A nanobody against an actinomycete transcriptional regulator

The surface our nanobody covers is mostly helical, formed by two stretches of a transcriptional regulator from Actinomycetes, with a few loop residues alongside. All structures and binding effects here are computed predictions, with none measured in a laboratory.

The target: MPRNRLAVHKARIERAVGRTRAAHAGEGYAVVRQALAEALEDEGAGRVVPQVVDHLAMQISTGRANDGGQQAP

The starting nanobody: QVQLQESGGGSVQAGGSLRLSCVASGSDISIVFSDWYRQAPGKQRELVAGILFEIWTTYGDFVKGRFTISRDNAKNTVYLQMDSLKPEDTAVYYCAAFVLSPDVPQNLYWGHGTQVTVSS

The two are predicted to dock like this:
Amino acid sequence: MPRNRLAVHKARIERAVGRTRAAHAGEGYAVVRQALAEALEDEGAGRVVPQVVDHLAMQISTGRANDGGQQAP
Amino acid sequence: QVQLQESGGGSVQAGGSLRLSCVASGSDISIVFSDWYRQAPGKQRELVAGILFEIWTTYGDFVKGRFTISRDNAKNTVYLQMDSLKPEDTAVYYCAAFVLSPDVPQNLYWGHGTQVTVSS
Repeated sequence: MPRNRLAVHKARIERAVGRTRAAHAGEGYAVVRQALAEALEDEGAGRVVPQVVDHLAMQISTGRANDGGQQAP
Repeated sequence: QVQLQESGGGSVQAGGSLRLSCVASGSDISIVFSDWYRQAPGKQRELVAGILFEIWTTYGDFVKGRFTISRDNAKNTVYLQMDSLKPEDTAVYYCAAFVLSPDVPQNLYWGHGTQVTVSS
């Protein structure tokens, strides 16, 4: 992947993750994973490999959306 | 090639502290996210902490404020500061990272693990 496209691709992934966290953080893994896959497609984040989608979904599913802050203590 | 190497593991007494490091090596890489997982004998691997875009951190429920994940982009390094350690924290700790680079496939990369042993 050319260097000038890496920043665009990273930004697309970031937006998809942000949307999914806002809507679904802390929900069941299967719900989060499906929502994340859809958000990645909507943002044009191409062909993120399934293992990466799995890990992102697990991270989002174990987090909590906005119920006390953005970071743990 | 992208490689991840964990360090900083070892043996400590309960209540002690350790700082784990995960160094990503490779030319022209960008870390999108990095996680720490752990696996004790006979148990499934579980998420300890994650850091995404330097913005969002996530911790496993069992952490209860005892661990802190951080990163240093200039060194391509992710840290796990572990305080108030308990015998239940005994496990092999693994670093994983999603890395973007012009020269390698977009993928999740894993380190080899570092042992943490906490004695009562």

Numbering runs sequentially along each chain, with no antibody scheme. Each step mutates the template, meaning the best design so far, and is compared with it.

Problem: Does the D103E/Q106E variant hold the target more tightly than the starting design?

Solution: Seemingly yes, by prediction, and it becomes the template. The starting design has no reliable pose to compare. Now, in CDR3, Glu106 hydrogen-bonds to target His9, a natural partner for a carboxylate, while Glu103 makes no lasting contact. Neither mutation can take sole credit.

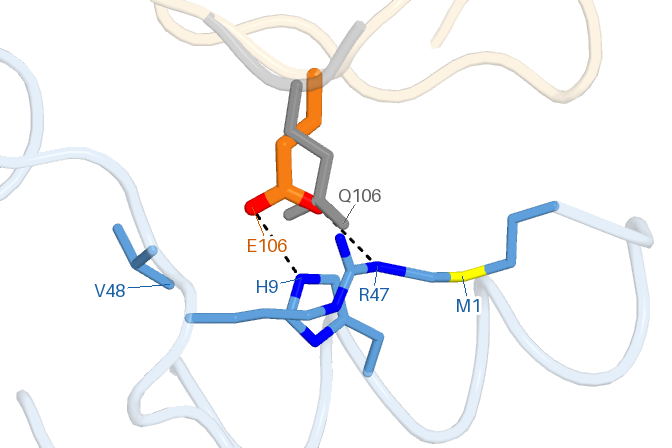
Q106E, with the old side chain gray, the new one orange, and target Met1, His9, Arg47 and Val48 blue. In every panel, a dashed line is a polar contact in that particular model; some don't hold up in repeat predictions, and the text doesn't count them.

Problem: Rate S30E as positive, negative or null for affinity.

Solution: Positive, the prediction says, and we keep it. Ser30 in CDR1 only grazes target Lys10. The longer, negative glutamate lies against that lysine and forms a salt bridge, which probably explains the gain.

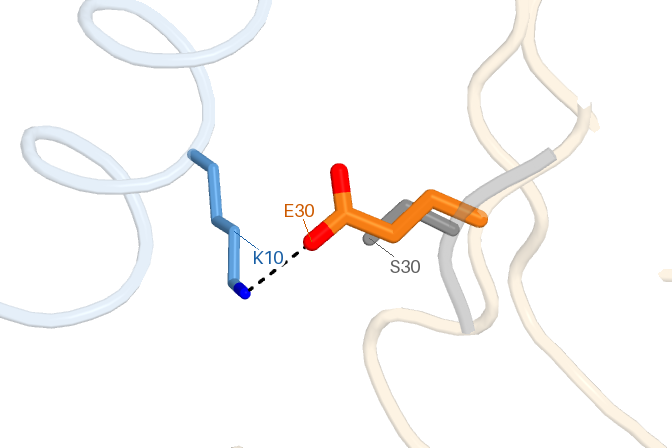
S30E beside target Lys10.

Problem: Would ordering W56R/V104P give us a better binder?

Solution: No, a far worse one is predicted, so the template stands. Trp56 in CDR2 covers target Glu14, Val17, Gly18 and Arg21. Arginine keeps only Arg21, setting positive charge against positive charge, and the pose shifts. Position 104 makes no steady contact either way, though proline could constrain CDR3.

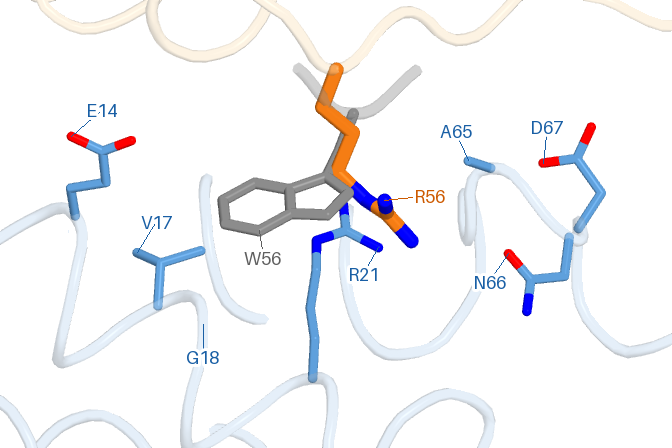
W56R with target Glu14, Val17, Gly18 and Arg21.

Problem: What does D35N/L108F do to affinity?

Solution: It raises predicted affinity, and both mutations stay. Asp35 in CDR1 hydrogen-bonds to target His55 and Gln59. Asparagine, which can donate as well as accept, bonds to that histidine's backbone and both bonds to and rests on the glutamine. In CDR3, Phe108 meets target Gln51 and His55 as leucine did, but with a broad, flat face. Binder Tyr37 also gains a hydrogen bond to target His55.

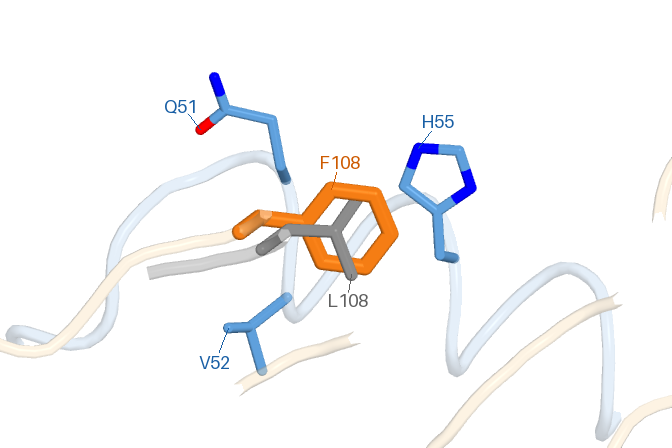
L108F with target Gln51, Val52 and His55.

Problem: Does W56R/F108L grip more tightly?

Solution: Seemingly not; the modelled grip loosens and we discard it. Arg56 again trades the tryptophan's broad coverage for a like charge at target Arg21. Leu108 keeps target His55 but loses Gln51. Either could be responsible.

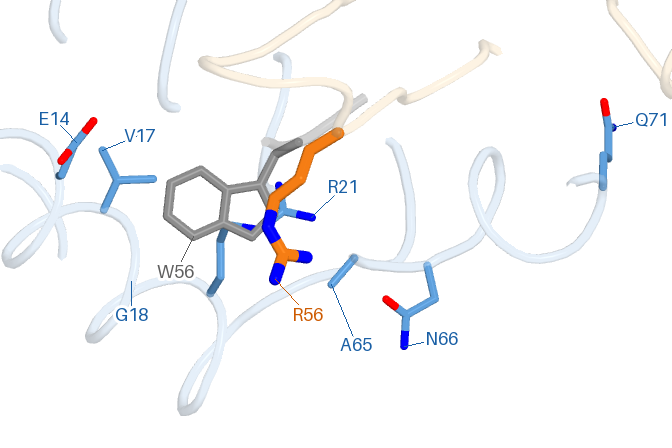
W56R near target Glu14, Val17, Gly18 and Arg21.

Problem: Is G50Q positive, negative or null for affinity?

Solution: Strongly negative, by prediction, so glycine stays. Gly50 in CDR2 just brushes target Gln59. Glutamine finds a hydrogen bond to target His55, but the pose shifts and binder Asn35 loses both its hydrogen bonds. There is probably too little room for so long a side chain.

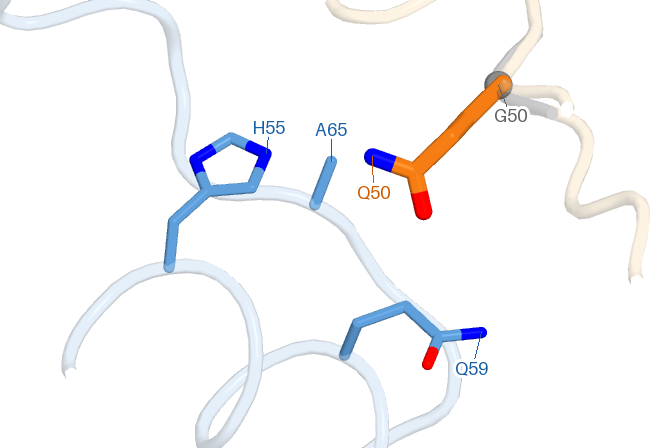
G50Q with target His55, Gln59 and Ala65, the old binder laid onto the new pose.

Problem: Would ordering F108L alone get us a better binder?

Solution: No, a worse one is expected, and we keep phenylalanine. Leucine holds target His55 but lets go of Gln51, and binder Ile55 and Trp56 lose contact with target Glu14. This isolates position 108 and suggests that the ring contributed to the earlier gain.

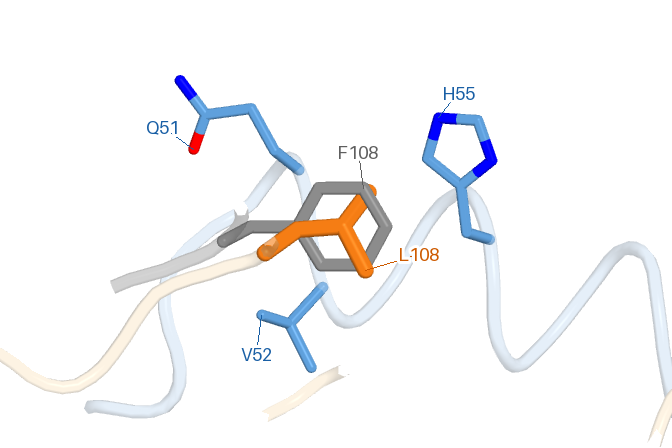
F108L with target Gln51, Val52 and His55.

Problem: Tell me what Y59N/F108K does to affinity.

Solution: It sharply lowers predicted affinity and is dropped. In CDR2, Asn59 gives up the tyrosine's faint contact with target Thr62. Flexible, charged Lys108 holds neither target Gln51 nor His55. The pose shifts and binder Asn35 loses its hydrogen bonds. The missing ring at 108 is a plausible cause, but two residues change.

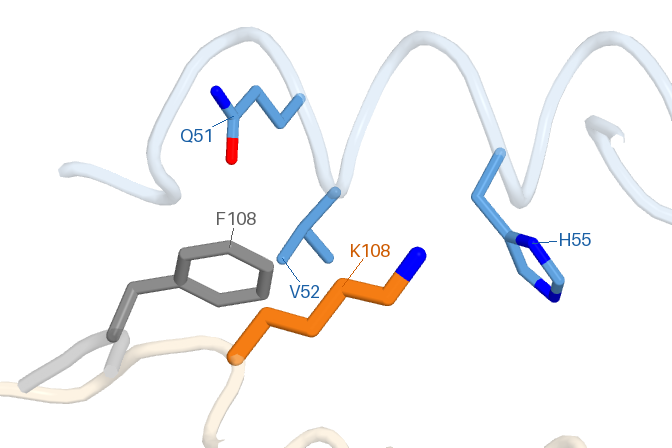
F108K with target Gln51, Val52 and His55.

Problem: Does the L100H variant hold on more tightly?

Solution: Seemingly not; its computed grip weakens, leaving the template unchanged. Leu100 in CDR3 rests on target Leu6, His9 and Lys10, while histidine keeps only Leu6. Binder Asp28 loses its salt bridge to target Arg3, and binder Pro102 its backbone hydrogen bond to target Met1. A polar ring may suit this greasy contact poorly.

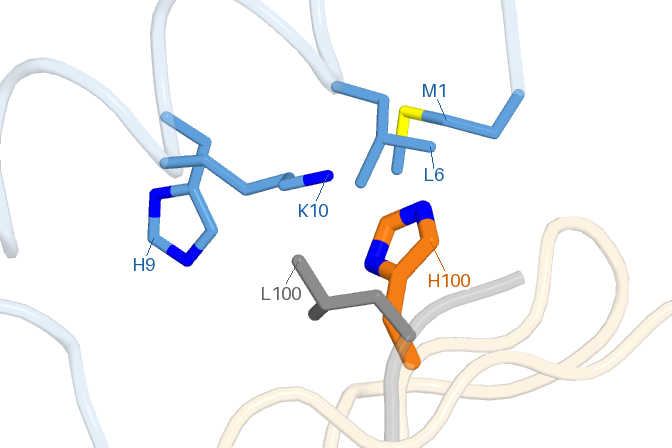
L100H with target Met1, Leu6, His9 and Lys10.

Problem: How would you rate Y59R for affinity?

Solution: Negative, according to the prediction, so tyrosine remains. Both residues skim target Thr62, and arginine also skims Asp67 without forming a salt bridge. Binder Ile55 and Trp56 lose target Glu14. The faint local contacts explain little; perhaps tyrosine supports CDR2.

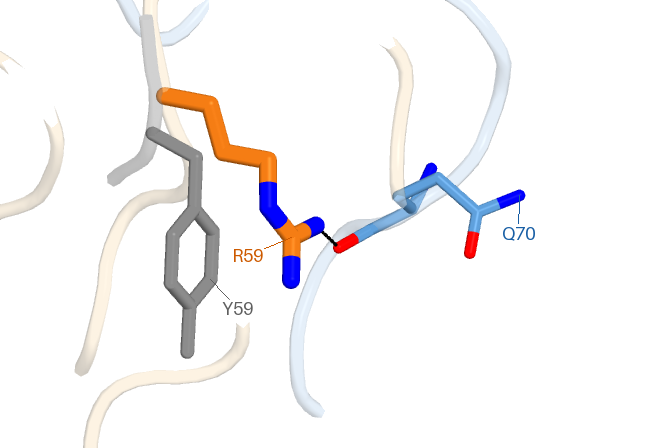
Y59R near target Gln70.

Problem: Would S101Y be a better binder to order?

Solution: No, it is predicted to be far worse, and we pass. Ser101 in CDR3 lightly touches target Leu6, and the bulky tyrosine finds no steady partner. So small a change in contacts does not explain so large a loss.

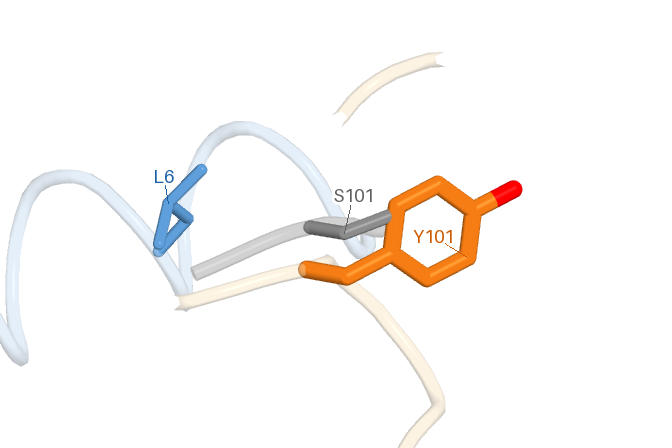
S101Y near target Leu6.

Problem: What does L100V do to affinity?

Solution: It raises predicted affinity, giving a new template. Valine keeps target Leu6 and releases His9 and Lys10, while binder Glu106 now settles against target His9. Histidine also kept only Leu6, so that contact cannot separate the two. A compact, nonpolar side chain may simply let the loop sit better.

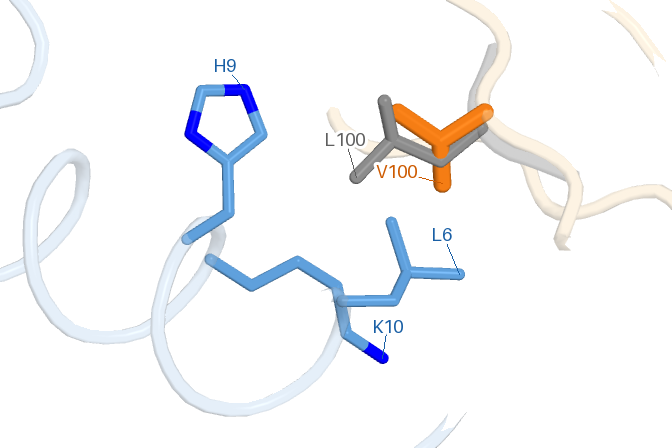
L100V with target Leu6, His9 and Lys10.

Problem: Does D28E/I51F tighten the grip?

Solution: Seemingly not; the predicted grip loosens greatly, and neither mutation is kept. In CDR1, Glu28 preserves the aspartate's salt bridge to target Arg3. In CDR2, Ile51 hardly reaches target Gln59, whereas Phe51 hydrogen-bonds to it through the backbone. These contacts leave the loss unexplained.

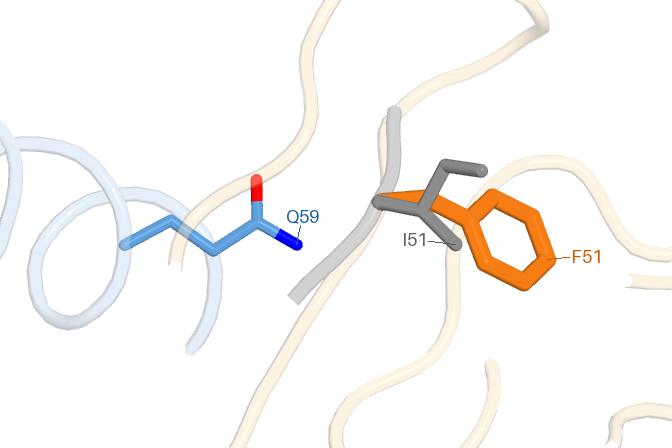
I51F near target Gln59.

Problem: Rate F33D/S101K as positive, negative or null.

Solution: Strongly negative in the model, so the template holds. Phe33 in CDR1 nestles against target Val52, His55 and Leu56. Aspartate offers just a hydrogen bond to that histidine, and the binder takes a different pose. Lys101, like serine, only grazes target Leu6. Putting charge on a largely hydrophobic patch is probably costly, though the lysine may share the blame.

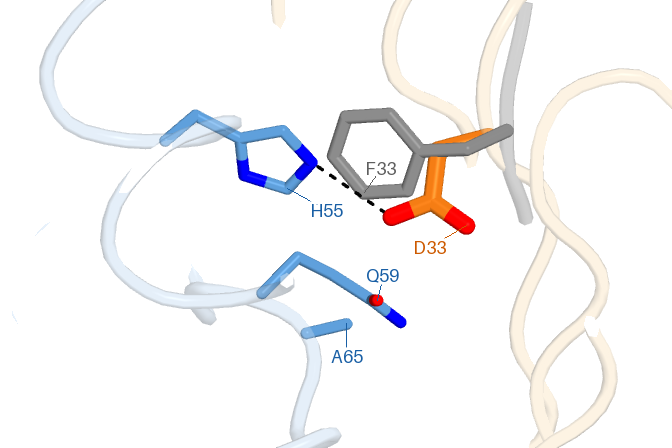
F33D with target His55, Gln59 and Ala65, the old binder laid onto the new pose.

Problem: With Val100 in place, would ordering F108L give us a better binder?

Solution: No, a worse one is again predicted, and phenylalanine stays. Leucine keeps target His55 and loses Gln51, and new contacts from binder Phe98 and Pro102 do not make up for it. The ring's wider reach seems to matter in both backgrounds.

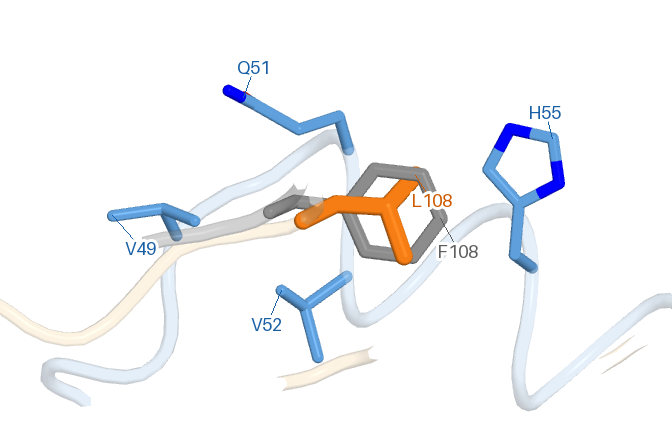
F108L with target Val49, Gln51, Val52 and His55.

Problem: Tell me what D28S/T57G does to affinity.

Solution: It lowers predicted affinity, so we set it aside. Short, neutral Ser28 forfeits the salt bridge to target Arg3. Thr57 in CDR2 has no steady partner, and glycine merely brushes target Asp67 and Gln70, while binder Trp56 loses target Glu14 and Val17. Lost charge and a looser loop may both contribute.

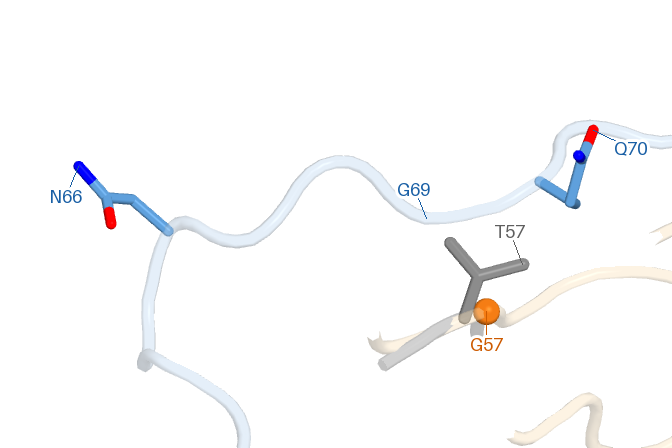
T57G with target Asn66, Gly69 and Gln70.

Problem: Does F53Y/Y59E hold the target more tightly?

Solution: Seemingly not; the modelled grip is much weaker, and the template stays. Phe53 in CDR2 lies on target Lys10 and Glu14, while tyrosine, with its added hydroxyl, keeps only Lys10. Glu59 skims target Thr62 as tyrosine did. The pose shifts, and we cannot say which mutation is responsible.

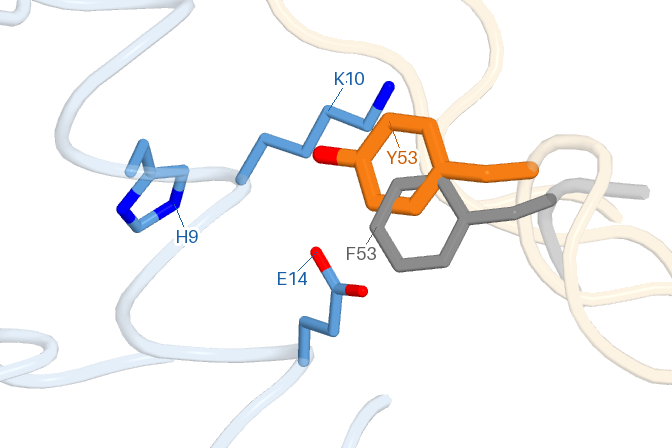
F53Y with target His9, Lys10 and Glu14.

The best design carries S30E/D35N/L100V/D103E/Q106E/L108F. It is predicted to bind far better than the starting design, with a confidently modelled interface.

Its sequence: QVQLQESGGGSVQAGGSLRLSCVASGSDIEIVFSNWYRQAPGKQRELVAGILFEIWTTYGDFVKGRFTISRDNAKNTVYLQMDSLKPEDTAVYYCAAFVVSPEVPENFYWGHGTQVTVSS

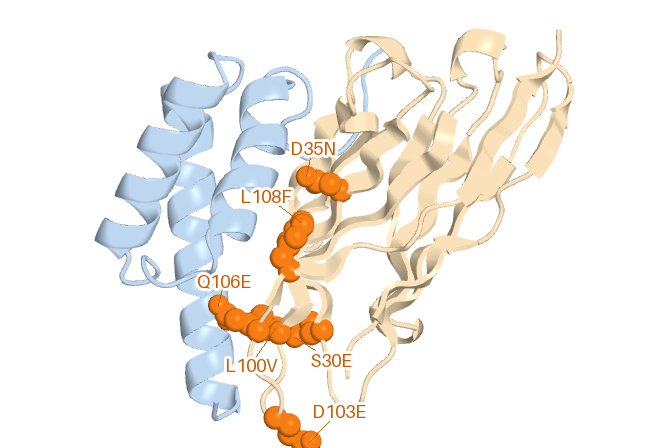
The final complex, with the target pale blue, the binder pale orange, and side chains that differ from the start as orange spheres.

So what does this target want? Near its amino terminus, the predictions favor acidic binder residues: Asp28 for target Arg3, Glu30 for Lys10 and Glu106 for His9. They favor compact, nonpolar Val100 against target Leu6, with binder Pro102 bonding to the backbone of target Met1. Further along, binder Phe53 and Trp56 supply aromatic cover from target Lys10 to Arg21.

Around target His55, the favored design gathers the rings of binder Phe33, Tyr37, Phe108 and Trp110, while binder Asn35 and Thr58 hydrogen-bond to target Gln59. Single mutations give the firmest support for Glu30, Val100 and Phe108.

The predictions favor leaving binder Gly50, Ser101 and Tyr59 alone despite their faint contacts, and avoiding histidine at 100 and leucine at 108. On the weaker evidence of paired mutations, they also disfavor arginine facing target Arg21 and charged replacements for the binder's rings at 33 and 108.